Q: What is the target, and where does the binder sit?

A: It is a PRC-barrel domain-containing protein, possibly just one domain. The binder, a nanobody, sits on loops and neighbouring strands and helices that mix acidic and nonpolar side chains. All structures and outcomes here are computed predictions about that interface, not measurements.

Q: Here are the sequences, each numbered sequentially rather than by an antibody scheme.

Target: MRNHMKTTFGQEILTRKVVDAAGDLLGHLADFSVDMDTGDIVAILVVTESGLDPNELPWPTTDGLLAIPVEEVATIGSVIELSS

Starting binder: QVQLQESGGGLVQPGGSLRLSCAASGDISRIYAMGWYRQAPGHQRELVAVKKILGSTDYTESVKGRFTISRDNARKMVYLQMNSLKPEDTAVYYCNAEKPTYYGFTRTSYNYWGQGTQVTVSS

Predicted starting complex, target first:
């Protein structure tokens, strides 16, 4: 009987492209933000595509990376697709 | 707060063209989408065209192939080129800007509206 939850290792998805809901390229996955009290992954950290200014994008930033809440990740496949 | 000012409306014959412009001012960073809606008397305001900051566009079906939205992200301007205008395009056209704001990791999207510009297509 297969497990209903699909999981993978974090390192398997590092560097995957991150796209918005329309498929437009945002950047690539660089890291995860972890809540140190709970151990929860709370955000993905994204290096923006060349030519995009993170300060003009809607997502918050941490140390120059986009910090996109994990709740906004719709799918993780060959690309990481956001829900918006 | 974001303030939007439309321009470029007017009276035109069927088959003619107009170009609408919209300028955003105020707290204009992080504007996710800008676009155009229209409202004719007795009708609900409807989407015409929207352009997101990453480049994707969406058009209502009745204007596809005739209208083109473009966006200058550095100047926070959005434009609507309207070609092959028809009497049914007659409406007040409103500029819209969608600006998401994060409170922690909670996203709240705010929408800002201009006062509108009249487009009249009449034989």
């Amino acid at each position: 009987m297969r497990n209903h939850m699909k999981t993978t290792f974090g390192q398997e998805i590092l560097t995957r492209k991150v796209v918005d809901a329309a498929g437009d390229l945002l950047g690539h996955l660089a890291d995860f933000s972890v809540d140190m009290d709970t151990g929860d992954i709370v955000a993905i950290l994204v290096v923006t595509e060349s030519g995009l200014d993170p300060n003009e994008l809607p997502w918050p930033t941490t140390d120059g990376l986009l910090a996109i809440p994990v709740e906004e990740v719709a799918t993780i496949g060959s690309v990481i697709e956001l829900s918006s | 707060q974001v303030q939007l000012q439309e321009s470029g409306g007017g009276l035109v014959q069927p088959g003619g063209s107009l170009r609408l412009s919209c300028a955003a001012s105020g707290d204009i960073s992080r504007i996710y989408a800008m676009g155009w809606y229209r409202q004719a008397p007795g009708h609900q305001r409807e989407l015409v065209a929207v352009k997101k900051i990453l480049g994707s566009t969406d058009y209502t079906e009745s204007v596809k192939g005739r209208f083109t939205i473009s966006r200058d992200n550095a100047r926070k301007m959005v434009y609507l080129q309207m070609n092959s205008l028809k009497p049914e395009d007659t409406a007040v056209y409103y500029c819209n800007a969608e600006k998401p704001t994060y409170y922690g990791f909670t996203r709240t999207s705010y929408n800002y509206w201009g006062q509108g510009t009249q487009v009249t297509v009449s034989s």

After swapping the binder's D to S at position 58, F to Y at 105 and T to G at 106, does binding go down?

A: Yes, it is predicted to fall. In CDR3, Y105 lies against target V42, A43 and P69 just as F105 does, while positions 58 and 106 make no lasting contact. The contacts don't explain the loss.

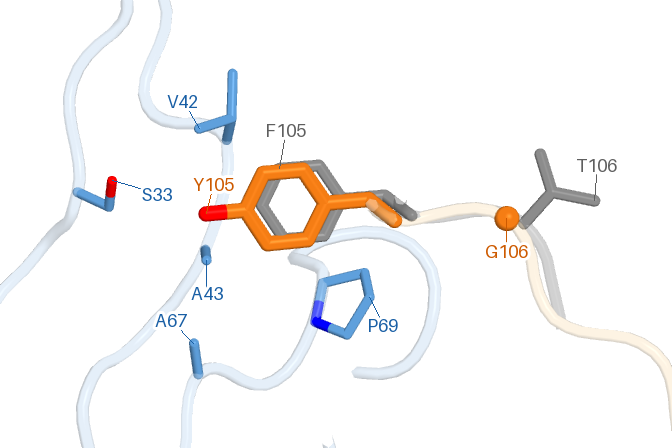
Positions 105 and 106, F to Y and T to G, near target V42, A43 and P69, with old side chains gray, new ones orange and the target's blue. Dashes in these pictures mark polar contacts in a single prediction; the description keeps to bonds found in a majority of the models.

Q: Do Y to S at position 32, G to Y at 55 and R to L at 107 improve or worsen binding?

A: They worsen predicted binding sharply, leaving no reliable pose. The swaps remove Y32's ring from target P58 and R107's salt bridge to target E72, and add bulk beside target D24. Any could be responsible.

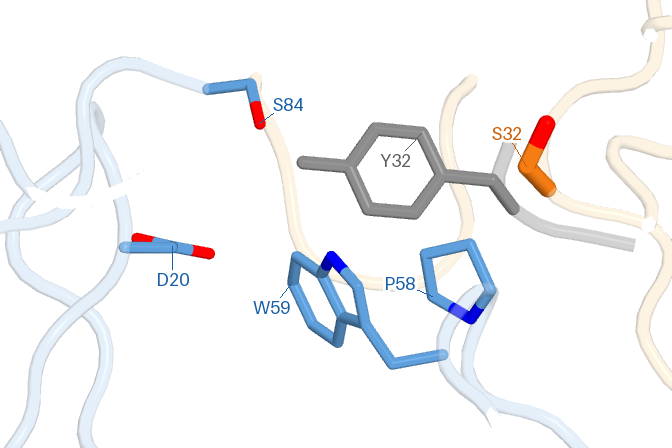
Y to S at 32, with target P58 and S84.

Q: Rate I to F at position 53: helps, hurts or neutral?

A: It hurts, by prediction. Both CDR2 side chains rest on target L57, but binder R30 trades a hydrogen bond to target P54's backbone for one to N55's. The larger ring may nudge its neighbours unfavourably.

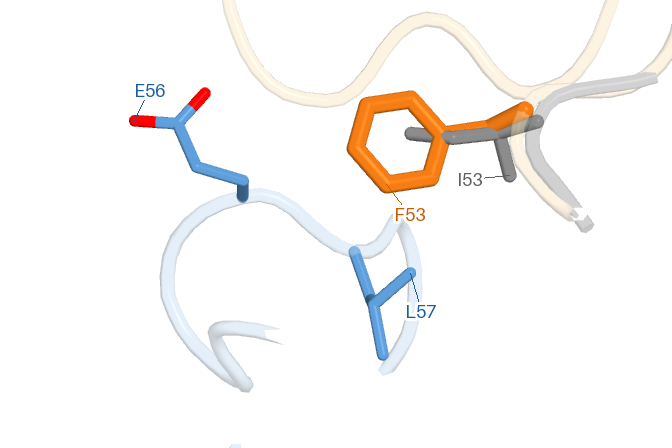
I to F at 53, with target E56 and L57.

Q: Do T to E at position 57, Y to P at 103 and F to Y at 105 undermine the running best?

A: Yes, the variant is predicted to be worse, and its pose is uncertain. Of the original residues, only F105 steadily touches the target, though proline might distort CDR3.

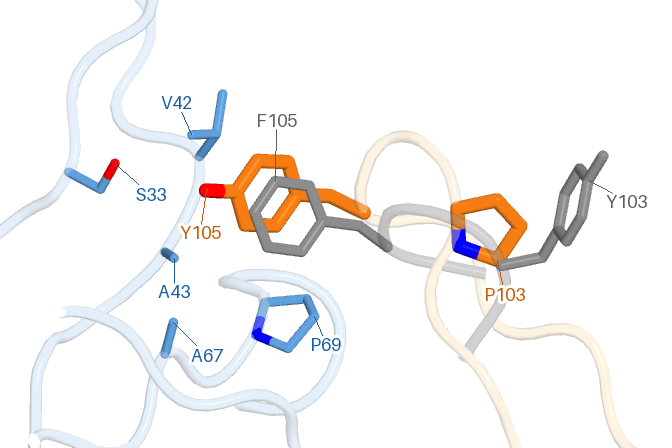
F to Y at 105 and Y to P at 103, with target V42 and P69.

Q: With I to M at position 53, Y to N at 102 and F to V at 105, is affinity gained or lost?

A: Much predicted affinity is lost, and no dependable pose emerges. Binder Y102 covers target P58, W59, P60 and P69. Shrinking both it and F105 plausibly exposes this nonpolar surface.

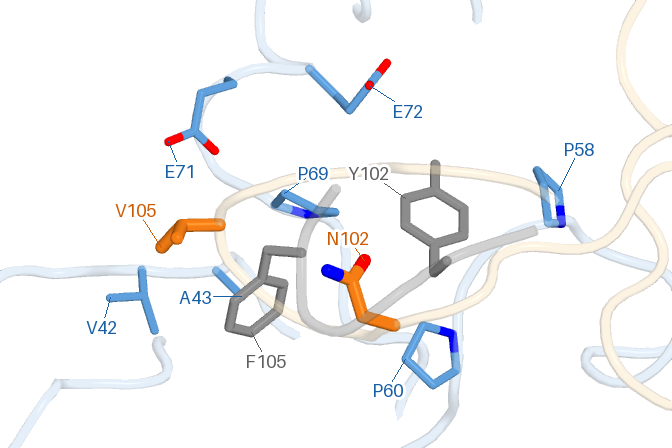
Y to N at 102 and F to V at 105, with target P60 and P69.

Q: After R to Y at position 30, Y to A at 32 and F to Y at 105, does binding drop?

A: Yes, steeply in the prediction, with no trustworthy pose. In CDR1, R30 hydrogen-bonds to the backbone of target P54, L57 and W59, which tyrosine can hardly reproduce, and alanine lacks Y32's ring.

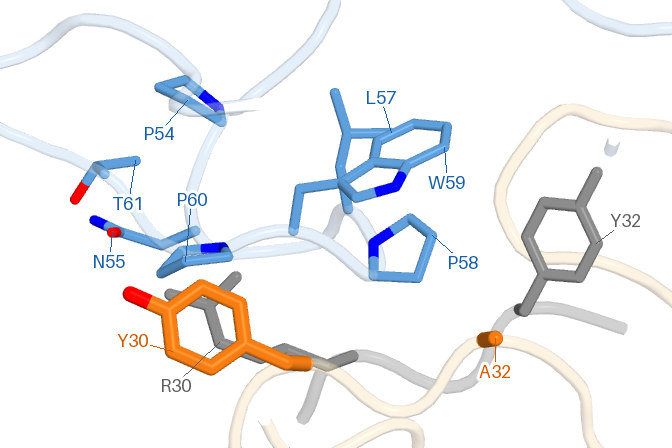
R to Y at 30 and Y to A at 32, with target P54, L57 and P58.

Q: Do R to K at position 30, T to V at 101 and F to R at 105 improve or worsen things?

A: They improve predicted binding, giving a new running best. R105 still lies along target V42 and P69 and adds a salt bridge to E71; arginine's long stem and charged tip appear to suit that mixed surface. K30 bonds to the backbone of target N55 and L57, while V101 makes no steady contact. The credit can't be divided.

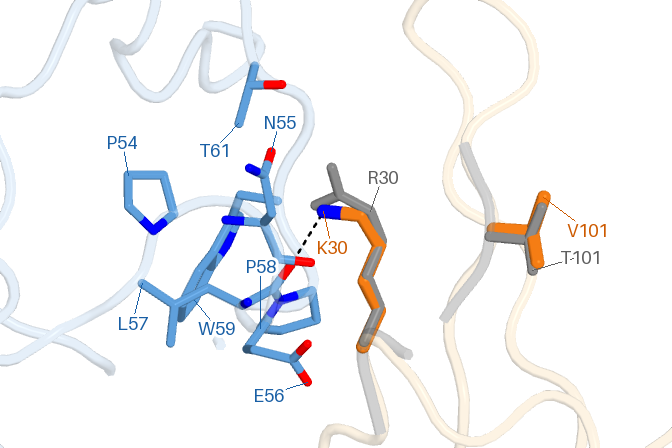
R to K at 30 and T to V at 101, with target N55 and L57.

Q: Rate I to T at position 28, P to R at 100 and Y to M at 102.

A: They help in the prediction and are all kept. Flexible, nonpolar M102 gives up tyrosine's hydrogen bond to target E72, but still covers W59, P60 and P69 and bonds backbone to backbone with P58. R100 keeps proline's contact with target P58, and T28 grazes target E56. Binder Y32 and K52 also gain polar links to target D20.

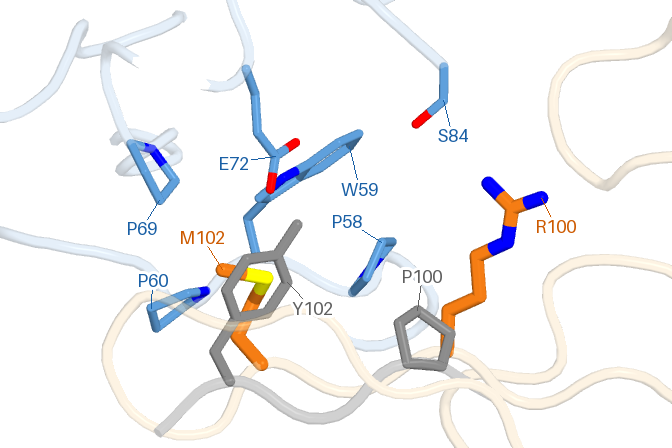
Y to M at 102 and P to R at 100, with target P58, W59 and P60.

Q: Does K to H at position 52 undermine the running best?

A: No, it builds on it in the model and is carried forward. Lysine's salt bridges to target D20 and D24 vanish, and histidine only brushes A22 and D24. However, binder Y32 gains contact with target W59, and M102 with target P58, so closer seating may outweigh the lost charge pairing.

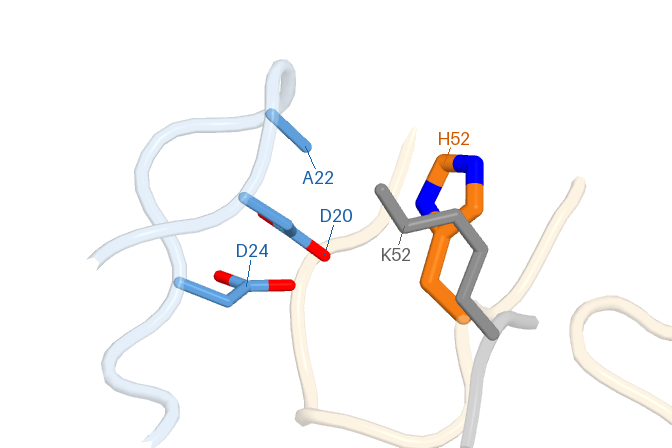
K to H at 52, with target D20, A22 and D24.

Q: Do Y to R at position 32, R to Y at 105 and R to A at 107 gain or lose affinity?

A: They lose a great deal of predicted affinity, and the pose is unresolved. Gone are the arginines pairing with target E71 and E72 and the ring against target P58 and W59.

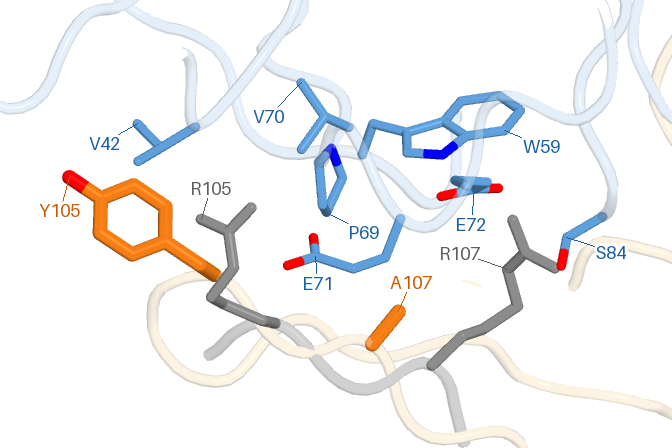
R to Y at 105 and R to A at 107, with target E71 and E72.

Q: After D to S at position 58 alone, does binding go down?

A: No, predicted binding stays about level, and the swap is not kept. Neither CDR2 side chain holds a contact with the target.

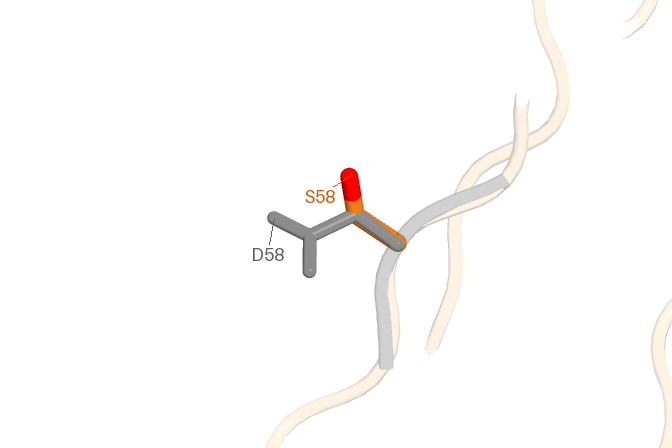
D to S at 58, with no target residue close enough to draw.

Q: Does R to F at position 105 improve or worsen binding?

A: It worsens predicted binding greatly. Phenylalanine touches target P69 but loses the E71 salt bridge and both the packing and the backbone hydrogen bond at V42. This lone swap shows how much the design depends on R105.

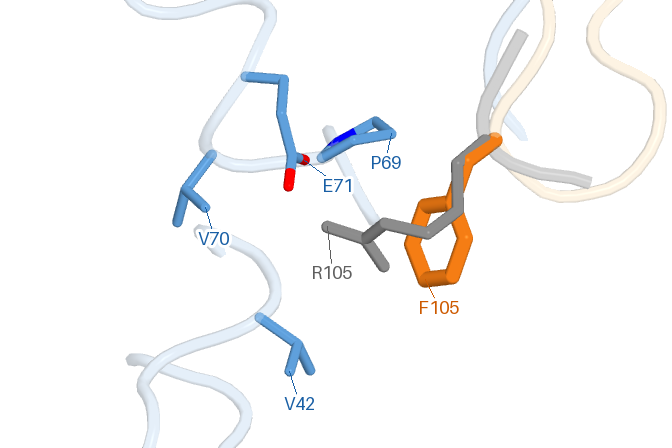
R to F at 105, with target V42, P69 and E71.

Q: Rate T to G at position 28, L to I at 54 and R to E at 107.

A: They hurt badly in the model, and the binder shifts pose. Position 54 leaves target D20, D24, L26 and L52 for S33. E107 ends up by target T61 and T62, near the like-charged D63; repulsion from target E72 may contribute to the move. G28 makes no stable contact.

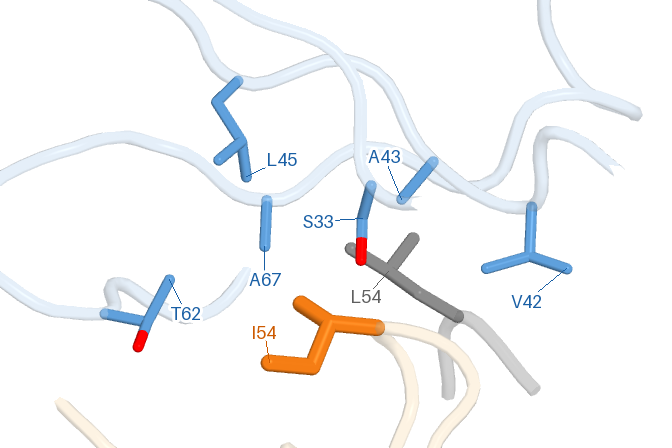
L to I at 54, with the old binder laid onto the new pose near target S33.

Q: Do S to F at position 29, Y to W at 32 and R to D at 100 undermine the running best?

A: No, they keep pace in the prediction, but aren't adopted. W32 still covers target P58 and W59, though without the D20 hydrogen bond. F29 leans on target E56 and D100 on P58, while binder M102 loses P58. Gains and losses may cancel.

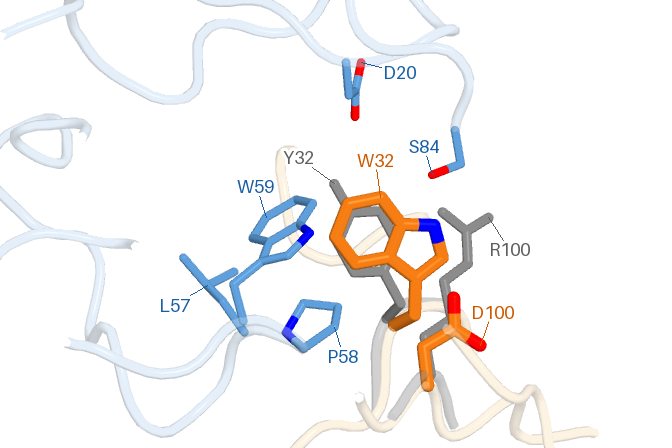
Y to W at 32 and R to D at 100, with target D20, P58 and W59.

Q: Do S to H at position 56, R to Q at 107 and S to T at 109 gain or lose affinity?

A: They gain predicted affinity and join the running best. H56 loses serine's side-chain bond to target D24, keeps the backbone one and adds contact with A22. Q107 hydrogen-bonds to target E72 and S84, suggesting a salt bridge is dispensable here. T109 has no steady partner, and no swap is isolated.

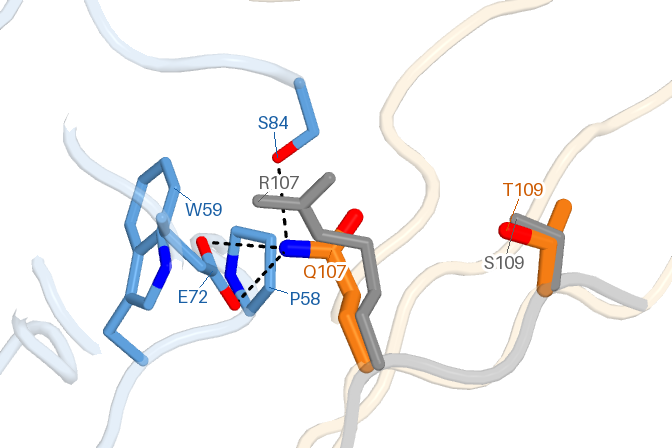
R to Q at 107 and S to T at 109, with target E72 and S84.

Q: After Y to L at position 32, does binding fall?

A: Yes, it is predicted to. Leucine reaches target P58 but neither W59 nor D20, and binder Q107 loses its bond to target S84. A broad aromatic side chain seems to fit better.

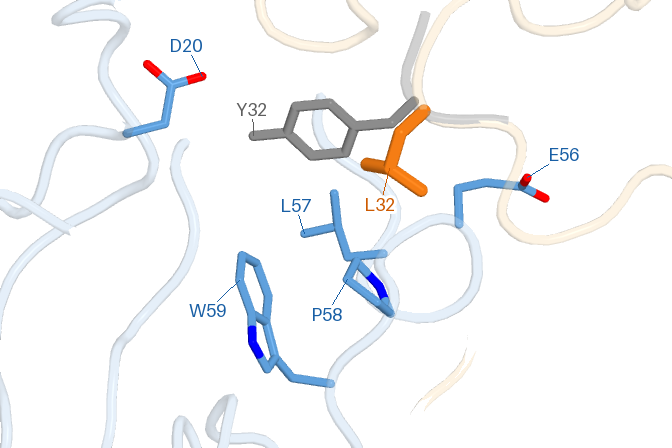
Y to L at 32, with target D20, P58 and W59.

Q: Do T to V at position 28, I to T at 31 and Y to N at 32 improve or worsen binding?

A: They worsen it greatly in the prediction. Positions 28 and 31 still only graze target E56, while N32 keeps none of tyrosine's contacts, making it the likeliest cause.

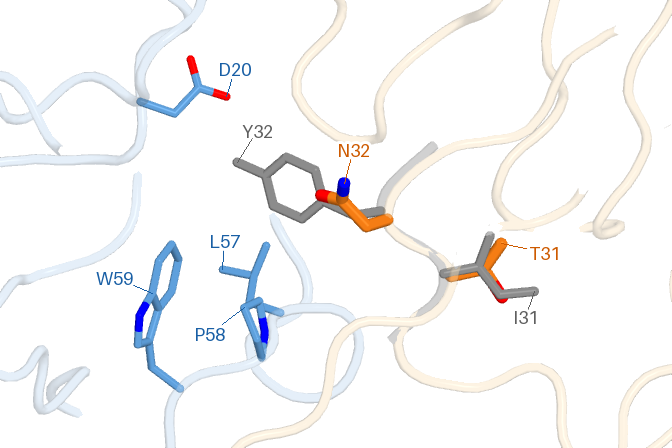
Y to N at 32 and I to T at 31, with target D20, P58 and W59.

Q: Which design is best overall?

A: The variant that adds H56, Q107 and T109. It is predicted to bind far better than the start, with a confidently modelled interface: QVQLQESGGGLVQPGGSLRLSCAASGDTSKIYAMGWYRQAPGHQRELVAVKHILGHTDYTESVKGRFTISRDNARKMVYLQMNSLKPEDTAVYYCNAEKRVMYGRTQTTYNYWGQGTQVTVSS

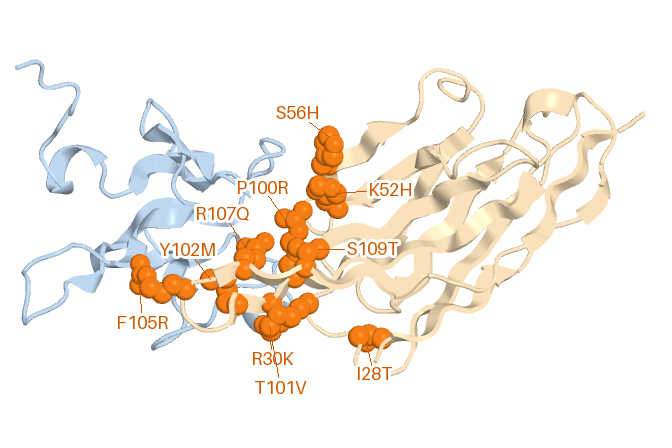
The final complex, target pale blue and binder pale orange, with side chains changed from the start as orange spheres.

Q: What does this target want from a binder?

A: The predictions favor covering the target's P58, W59, P60 and P69 with an aromatic residue at binder position 32 and a sizeable nonpolar one, such as methionine, at 102. They favor arginine at 105, reaching past target V42 to E71, and a hydrogen-bond donor at 107 for target E72 and S84.

Around that core, binder K30 bonds to the target backbone, I53 and framework K76 meet target E56, L54 nestles against target L26 and L52, and H56 lies by target A22 and D24. Histidine beats lysine at 52, so not every acid needs a positive partner.

The predictions argue against small or nonaromatic residues at 32, phenylalanine at 53, aromatics at 105 and, less certainly, an acid at 107.